# Designing a nanobody against Csm2

The target is the CRISPR system Cms protein Csm2 from Butyricicoccus, possibly a single domain of it: MTYNSYGNRSSRPQRNDRSGPRYDRKEQSSAVPEIKPLDVPEDYVDAAEQVMKHLGQPDRQNPSRLRFSITTSKIRNILTLVSDIYNVESRRTAETMLPESNAKLQMLRIRILYEAGRDERDVKPFVEKSKLLEYIKGIQMNREKFIQFAHYMEALVAYHRYYGGRD

The starting binder is a nanobody (VHH) of 113 residues: QVQLQESGGGLVQPGGSLRLSCAASGTILSIFVNGWYRQAPGKERELVASILSTGITIYAESVEGRFTISRDNVKNTLYLQMNSLKPEDTAMYYCRDFLTGSWGQGTQVTVSS

Backbone model:
């Protein structure tokens, strides 16, 4: 019949039994977030601080600090690509990024997806809370928007360290 | 990869001043070399100060108002001016390149009465 089909036909309120063999329609929620292009905010330093405060847990041995499970080593491949593009684009004054820089920016998007997908405990929450994919999508070859994104990444790393984050 | 080298440490009296330097030979300091750290005996390394490429500074509460971080991109050097030094500032001081995970060798600051 329907997909709950032959398994749901004539069914009572489906016992909320996760061992049931049916598809769970909740997993296909229409609320799956779409990655929207965004601009890095002008108050990006404050935004970076709030991201790190959200990701950190209180440190009982040092109340002025946080504990983080996310480390810079877990995002180092992301930071490397940002630095590589920044070294080229920060020395230019053109409005538009070089095609080679944009190719690396697309590699950065793939790298972020890969790192988040394989570390759902630490890297995925970092990527989502910091809105890296949204900000990257907003660059659209605009050199100054990439520069602002790189400065935002710098601020994220700085606040991670300020609050006691580790490699 | 280029090594970072800290210098400018030493023995000073309480209330004294020192200026630390962190340099990288042969290349531009990465955007991710932007902070000074310290480690006192028996403690973990802690951030003392950071300076972003836009000039915005971040200080640990314990040093704010006494320490000043700066960066000279012509000389490829990161500085920490330390004033009004206290015995609690006694530590090995480091800079770090987050891109490579490299630390410098450190420079000792000792503040004793």
């Amino acid at each position: 019949m329907t997909y709950n089909s032959y398994g749901n036909r004539s069914s009572r309120p489906q016992r909320n039994d996760r061992s049931g063999p049916r598809y769970d329609r909740k997993e296909q929620s229409s609320a799956v977030p779409e990655i929207k292009p965004l601009d890095v905010p002008e108050d990006y330093v404050d935004a970076a601080e709030q991201v790190m405060k959200h990701l950190g847990q209180p440190d009982r041995q040092n109340p002025s600090r946080l504990r983080f499970s996310i480390t810079t080593s877990k995002i180092r491949n992301i930071l490397t690509l940002v630095s590589d593009i920044y070294n080229v684009e920060s020395r230019r004054t053109a409005e538009t990024m070089l095609p080679e820089s944009n190719a690396k920016l697309q590699m950065l998007r793939i790298r972020i997806l890969y790192e988040a997908g394989r570390d759902e405990r630490d890297v995925k929450p970092f990527v989502e809370k910091s809105k890296l994919l949204e900000y990257i999508k907003g660059i659209q070859m605009n050199r100054e928007k990439f520069i602002q994104f790189a400065h935002y990444m710098e601020a994220l790393v700085a606040y991670h360290r300020y609050y006691g984050g580790r490699d | 990869q280029v090594q970072l080298q800290e210098s400018g440490g030493g023995l000073v009296q309480p209330g004294g001043s020192l200026r630390l330097s962190c340099a990288a030979s042969g290349t531009i300091l990465s955007i991710f070399v932007n902070g000074w750290y310290r480690q006192a005996p028996g403690k973990e390394r802690e951030l003392v100060a950071s300076i972003l490429s836009t000039g915005i500074t971040i200080y640990a509460e314990s040093v704010e108002g006494r320490f000043t971080i700066s960066r000279d991109n012509v000389k490829n050097t990161l500085y920490l001016q330390m004033n009004s030094l206290k015995p609690e500032d006694t530590a090995m001081y480091y800079c770090r390149d987050f891109l490579t995970g490299s630390w410098g060798q450190g420079t000792q600051v000792t503040v004793s009465s």

The site is mostly helical, with exposed hydrophobic residues such as L79, V157 and Y162 lying among the charged R76, E154 and R161. The nanobody meets it with all three CDR loops and part of its framework. Residues are numbered sequentially along each chain, not by an antibody scheme.

All structures and binding effects described here are computed, not measured. Each step mutates the parent sequence, meaning the best design so far, and is compared with it.

## Step 1: F98G

F98, in the binder's CDR3, rests against target V157 and R161. After F98G, the predicted affinity is lower, and the parent sequence stays. The variant cannot be placed reliably on the target, probably because glycine removes the ring's packing and loosens the loop.

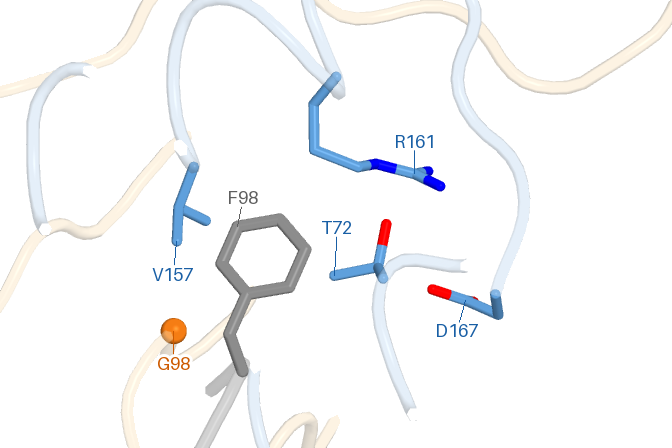
F98G near target V157 and R161, with the old side chain gray, the new one orange and target residues blue. Each close-up shows one of several predicted models, with close polar atoms joined by dashes; the description keeps to bonds found in a majority of the models.

## Step 2: F32D

F32, in CDR1, lies against target L79, S83, E154 and V157. This binder is predicted to bind more weakly than the parent sequence and is set aside. No dependable pose emerges. Aspartate would put a negative charge in a partly hydrophobic patch beside the acidic E154, a likely double penalty.

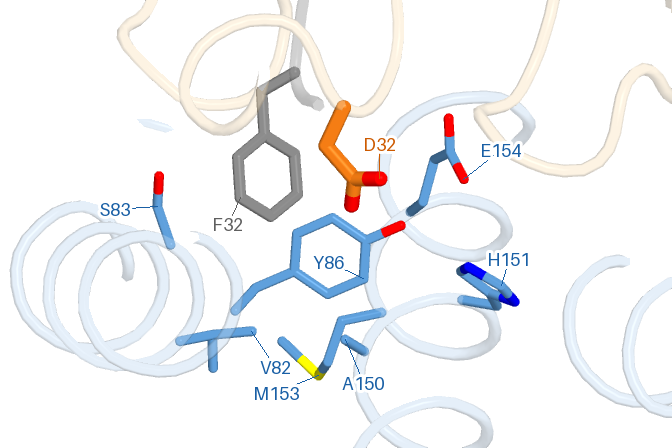
F32D laid onto the earlier design's pose, near target S83, Y86 and E154.

## Step 3: F98Y

This mutation adds a hydroxyl to the binder ring that contacts target V157 and R161. Its predicted effect on binding is favorable, and the variant becomes the parent sequence. Y98 keeps both contacts, hydrogen-bonds to R161 and makes a backbone hydrogen bond with target R76, although binder L99 loses touch with target T80. Tyrosine plausibly adds polar interactions while preserving the ring's fit.

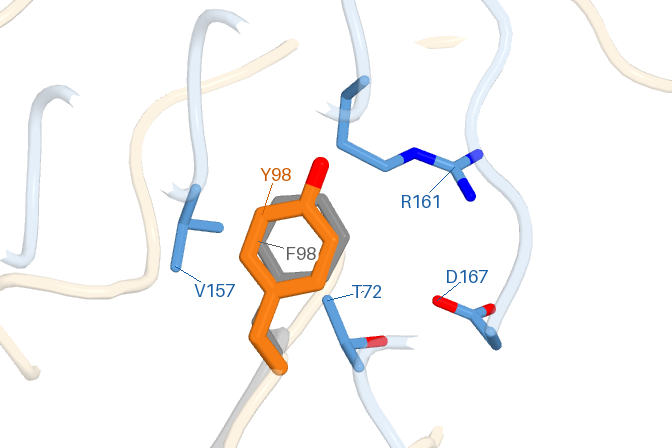
F98Y beside target T72, V157, R161 and D167.

## Step 4: Y98W

Binder Y98 now combines packing on target V157 and R161 with hydrogen bonds to R76 and R161. In the Y98W variant, predicted recognition of the target is poorer, so tyrosine stays. Tryptophan keeps the packing and reaches target T72, but the hydrogen bonds disappear. Extra bulk apparently does not make up for them.

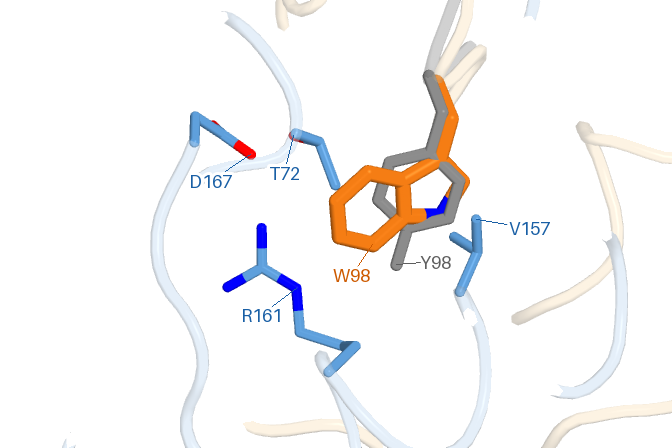
Y98W beside target T72, V157 and R161.

## Step 5: I58L

In the parent sequence, I58 of CDR2 contacts target Y162. The predictions class I58L as affinity-enhancing, and it is carried forward with F98Y. Leucine touches both Y159 and Y162 of the target. It has the same volume as isoleucine but branches farther from the backbone, which may suit these rings better.

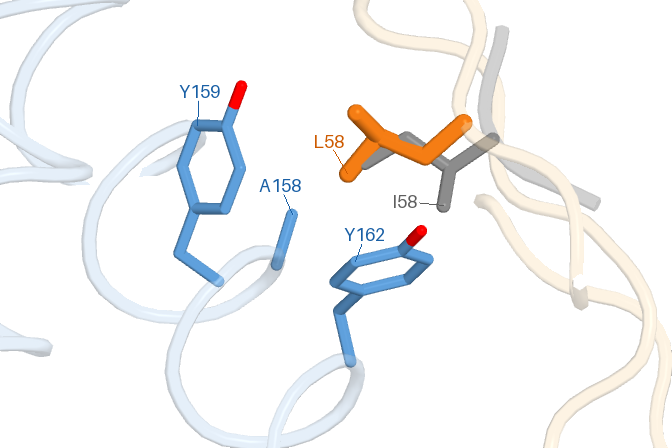
I58L beside target A158, Y159 and Y162.

## Step 6: S30G

S30, in CDR1, only grazes target S83. Next to the parent sequence, the S30G variant is predicted to bind about equally well, and it is not adopted. Glycine makes no lasting contact, while binder I31 picks up one with S83. The serine side chain seems to contribute little.

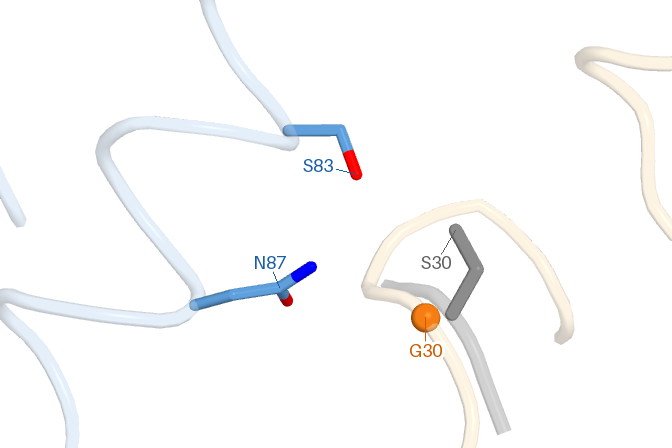
S30G near target S83 and N87.

## Step 7: L58N

Binder L58 sits against the rings of target Y159 and Y162. After L58N, the computed affinity is much lower, so leucine stays. No convincing bound arrangement is found. Asparagine is close to leucine in shape, which suggests that the trouble lies in placing a polar amide on this aromatic surface.

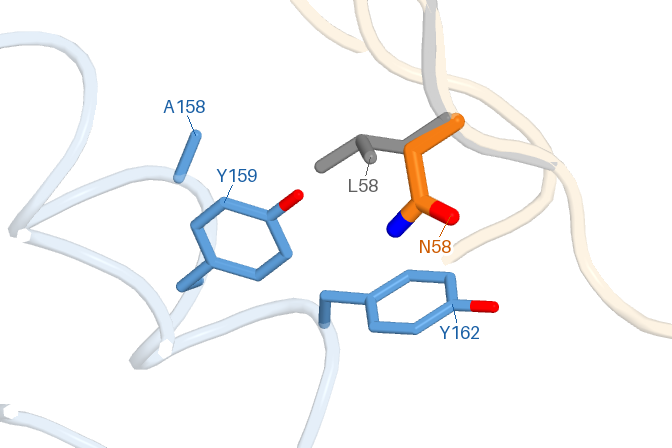
L58N laid onto the earlier design's pose, near target A158, Y159 and Y162.

## Step 8: L58Y

Here tyrosine replaces the binder leucine that contacts target Y159 and Y162. This variant is predicted to bind far more weakly than the parent sequence and is dropped. Y58 touches Y162 but not Y159, and binder framework residue L47 loses its own contact with Y162. The larger, rigid ring probably fits poorly and disturbs nearby packing.

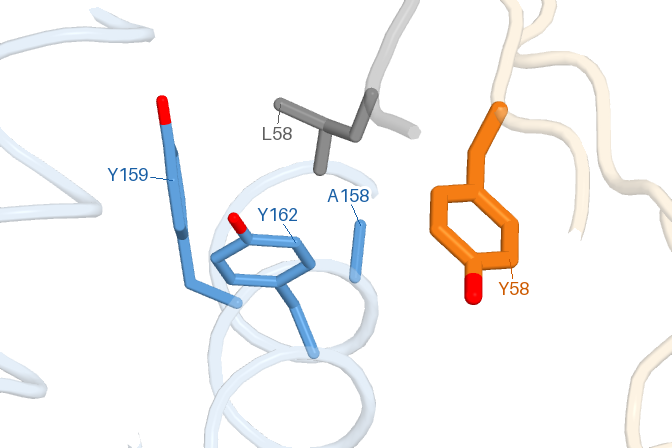
L58Y beside target A158, Y159 and Y162.

## Step 9: Y98R

In the current parent sequence, Y98 packs against target V157 and R161. The modelled effect of Y98R on binding is strongly detrimental, and tyrosine is retained. The complex has no reliable pose. Arginine removes the ring and brings a positive charge toward R161, where binder R96 already sits, so repulsion is a likely contributor.

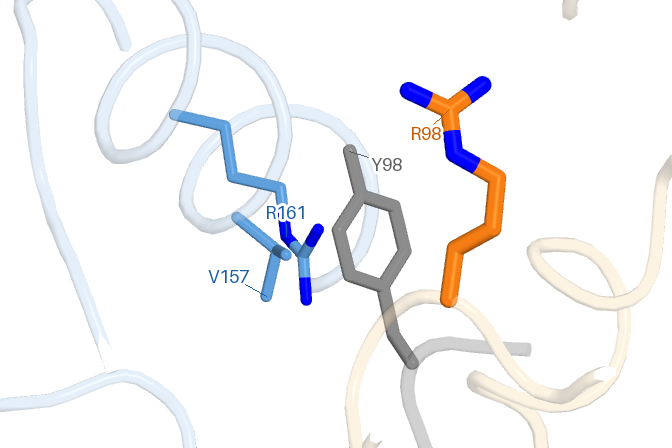
Y98R beside target V157 and R161.

## Step 10: S53K

S53, in CDR2, hydrogen-bonds to target H151 and E154, and also makes a backbone hydrogen bond with E154. In the S53K variant, predicted recognition is essentially intact, and the parent sequence stays. Lysine keeps the backbone bond and leans on H151, while binder L99 loses a backbone hydrogen bond with target R76. A positive charge near E154 may offset the lost bonds, although no salt bridge appears.

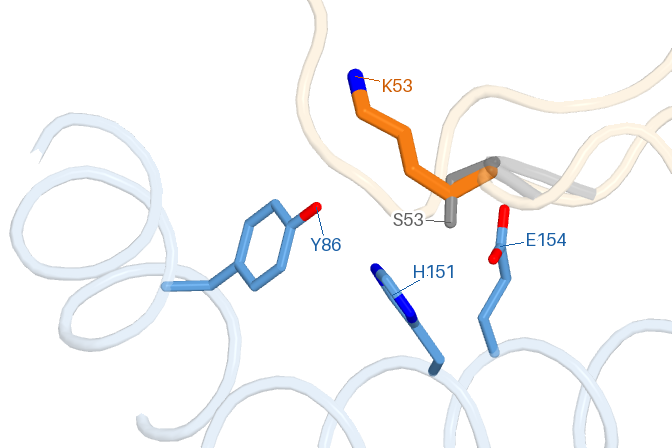
S53K beside target Y86, H151 and E154.

## Step 11: L99Y

L99, in CDR3, contacts target L79 and makes a backbone hydrogen bond with target R76. L99Y is predicted to be strongly affinity-reducing and is not kept. Tyrosine only brushes R76, L79 and T80, and the hydrogen bond is gone. Its ring seems unable to settle against the helix as leucine does.

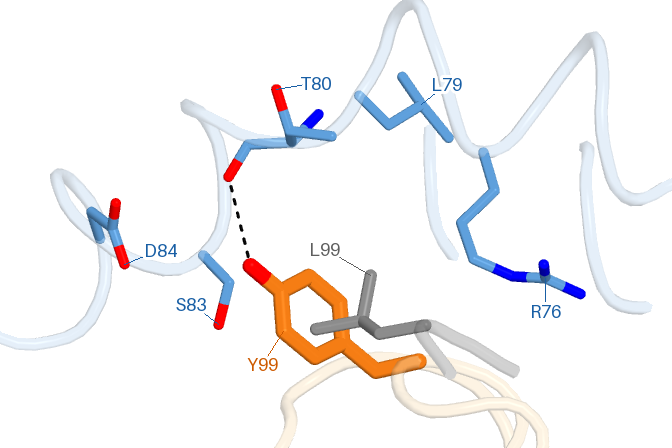
L99Y near target R76, L79, T80 and S83.

## Step 12: I56N

I56, in CDR2, makes a hydrophobic contact with target V45. Next to the parent sequence, the I56N variant is predicted to bind worse, so isoleucine stays. Asparagine only skims target Y44 and V45. It probably gives up nonpolar packing without finding a partner for its amide.

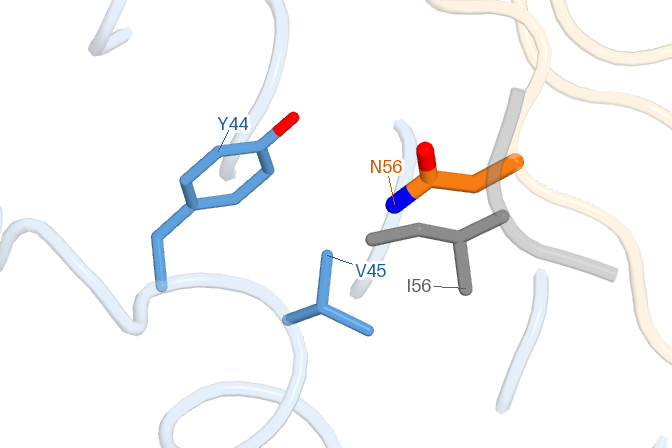
I56N near target Y44 and V45.

## Step 13: Y59I

Y59, in CDR2, makes a backbone hydrogen bond with target Y162. After Y59I, the predicted affinity is about the same, and the parent sequence is unchanged. The bond persists with isoleucine, as is reasonable for an interaction that does not need the binder's side chain.

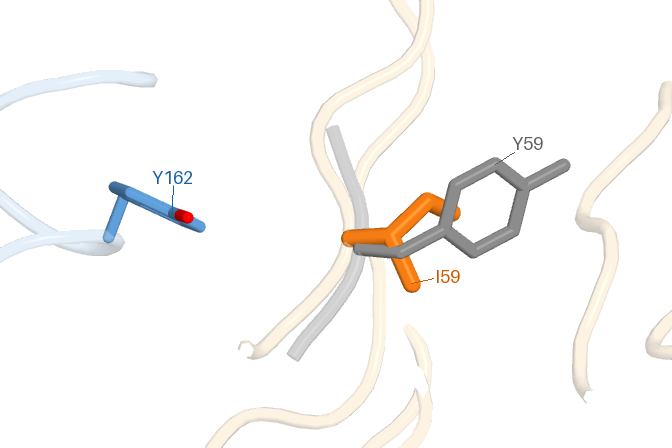
Y59I beside target Y162.

## Step 14: F32E

Binder F32 now nestles among target L79, V82, S83, M153, E154 and V157. This variant is expected to bind far more weakly than the parent sequence and is discarded. As with aspartate, no trustworthy pose is found. Glutamate's extra length presumably does nothing to solve the problem of a carboxylate among hydrophobic residues and next to E154.

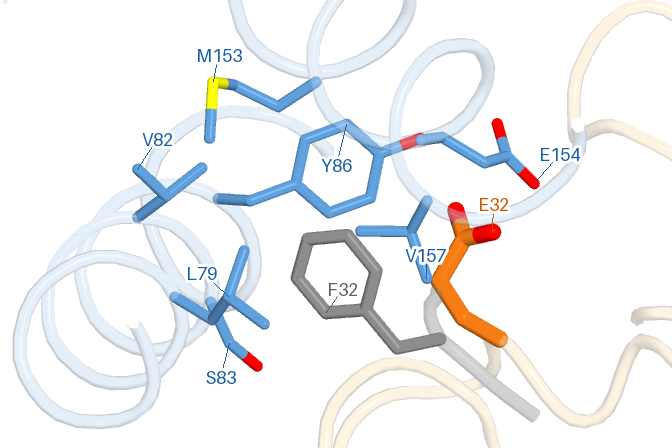
F32E laid onto the earlier design's pose, near target L79, V82, M153, E154 and V157.

## Step 15: S53D

Aspartate replaces the binder serine that hydrogen-bonds to target H151 and E154. The predicted effect on binding is strongly detrimental, so serine stays. The variant has no well-defined position on the target. Since the larger lysine is tolerated here, repulsion from E154 is a likelier cause than size.

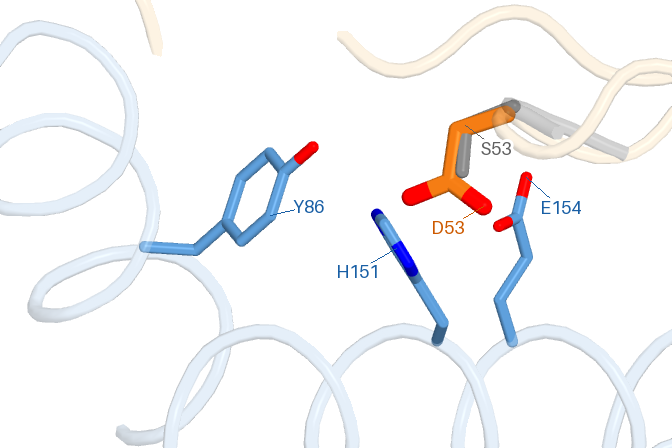
S53D laid onto the earlier design's pose, near target Y86, H151 and E154.

## Step 16: I28N

I28, in CDR1, lies against target R91. In the I28N variant, predicted recognition is much better, and this becomes the parent sequence. Asparagine itself makes only a glancing contact with target N87, but its neighbors shift. Binder I31 exchanges target A150 and E154 for N87, and binder F32 leaves target S83. Binder V33 gains packing and a backbone hydrogen bond with E154. The benefit may therefore come from a reseated CDR1, which N28's own contact does not explain.

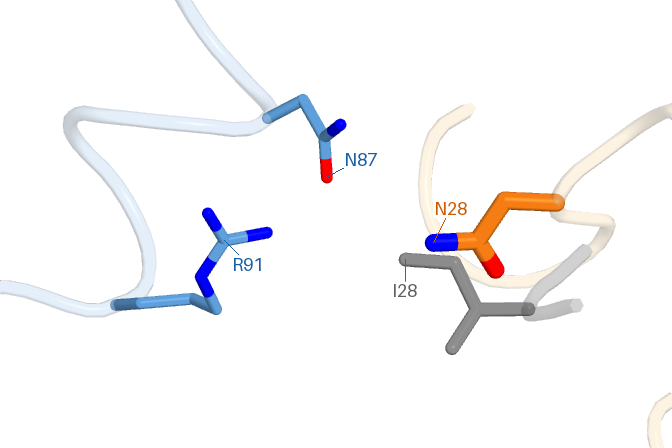
I28N near target N87 and R91.

## Step 17: L99N

Binder L99 now touches target L79 and S83 and keeps its backbone hydrogen bond with R76. The predictions class L99N as strongly affinity-reducing, so leucine stays. Asparagine hydrogen-bonds to S83 but gives up L79 and R76. Binder F32 shifts from L79 to S83, and binder Y98 loses target R161, while binder Y37 and S53 gain contacts with target R161 and Y86, respectively. These gains apparently cannot replace the packing that leucine supports.

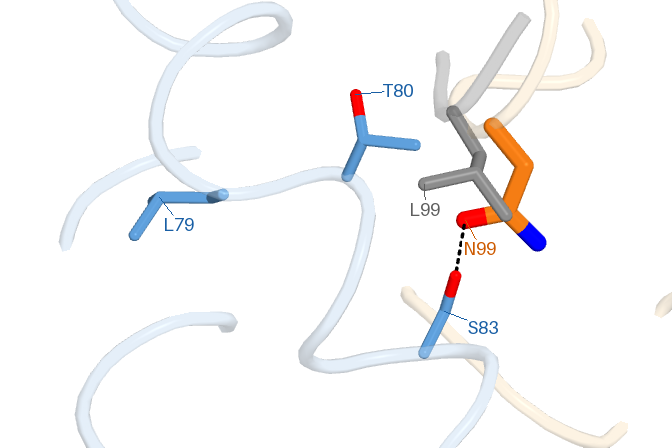
L99N beside target L79, T80 and S83.

## The resulting design: I28N/I58L/F98Y

The best design overall carries I28N/I58L/F98Y. Its interface is modelled with confidence, and it is predicted to bind far better than the starting nanobody.

Its sequence is: QVQLQESGGGLVQPGGSLRLSCAASGTNLSIFVNGWYRQAPGKERELVASILSTGITLYAESVEGRFTISRDNVKNTLYLQMNSLKPEDTAMYYCRDYLTGSWGQGTQVTVSS

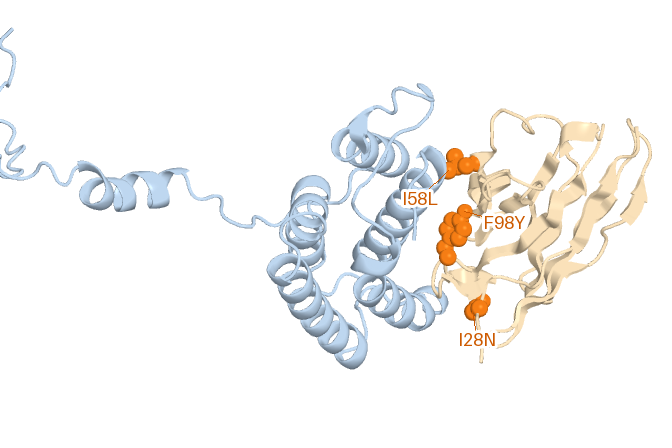
The final complex, with the target pale blue, the binder pale orange and the side chains that differ from the start as orange spheres.

## What this target wants from a binder

The predictions favor well-fitted hydrophobic side chains at the center of the interface. These are phenylalanine at binder position 32 against target L79 and V157, leucine at 99 against L79 and S83, and leucine at 58 against A158, Y159 and Y162. At 98, tyrosine against target R161 does best, although its hydrogen bonds do not persist in the final model. Isoleucine is preferred to asparagine at 56.

Target E154 is the polar anchor, hydrogen-bonded to binder V33 and S53. Binder L52 packs alongside it, and binder R96 forms a salt bridge with target D167, but neither position is tested here. At the edge, asparagine is favored over isoleucine at 28, probably through its effect on the loop, while positions 30 and 59 tolerate the mutations tried.

The predictions argue against acidic residues at 32 or 53, near E154, and against arginine or glycine at 98. They also disfavor larger rings (tyrosine at 58 or 99, tryptophan at 98) and a polar amide in place of either leucine.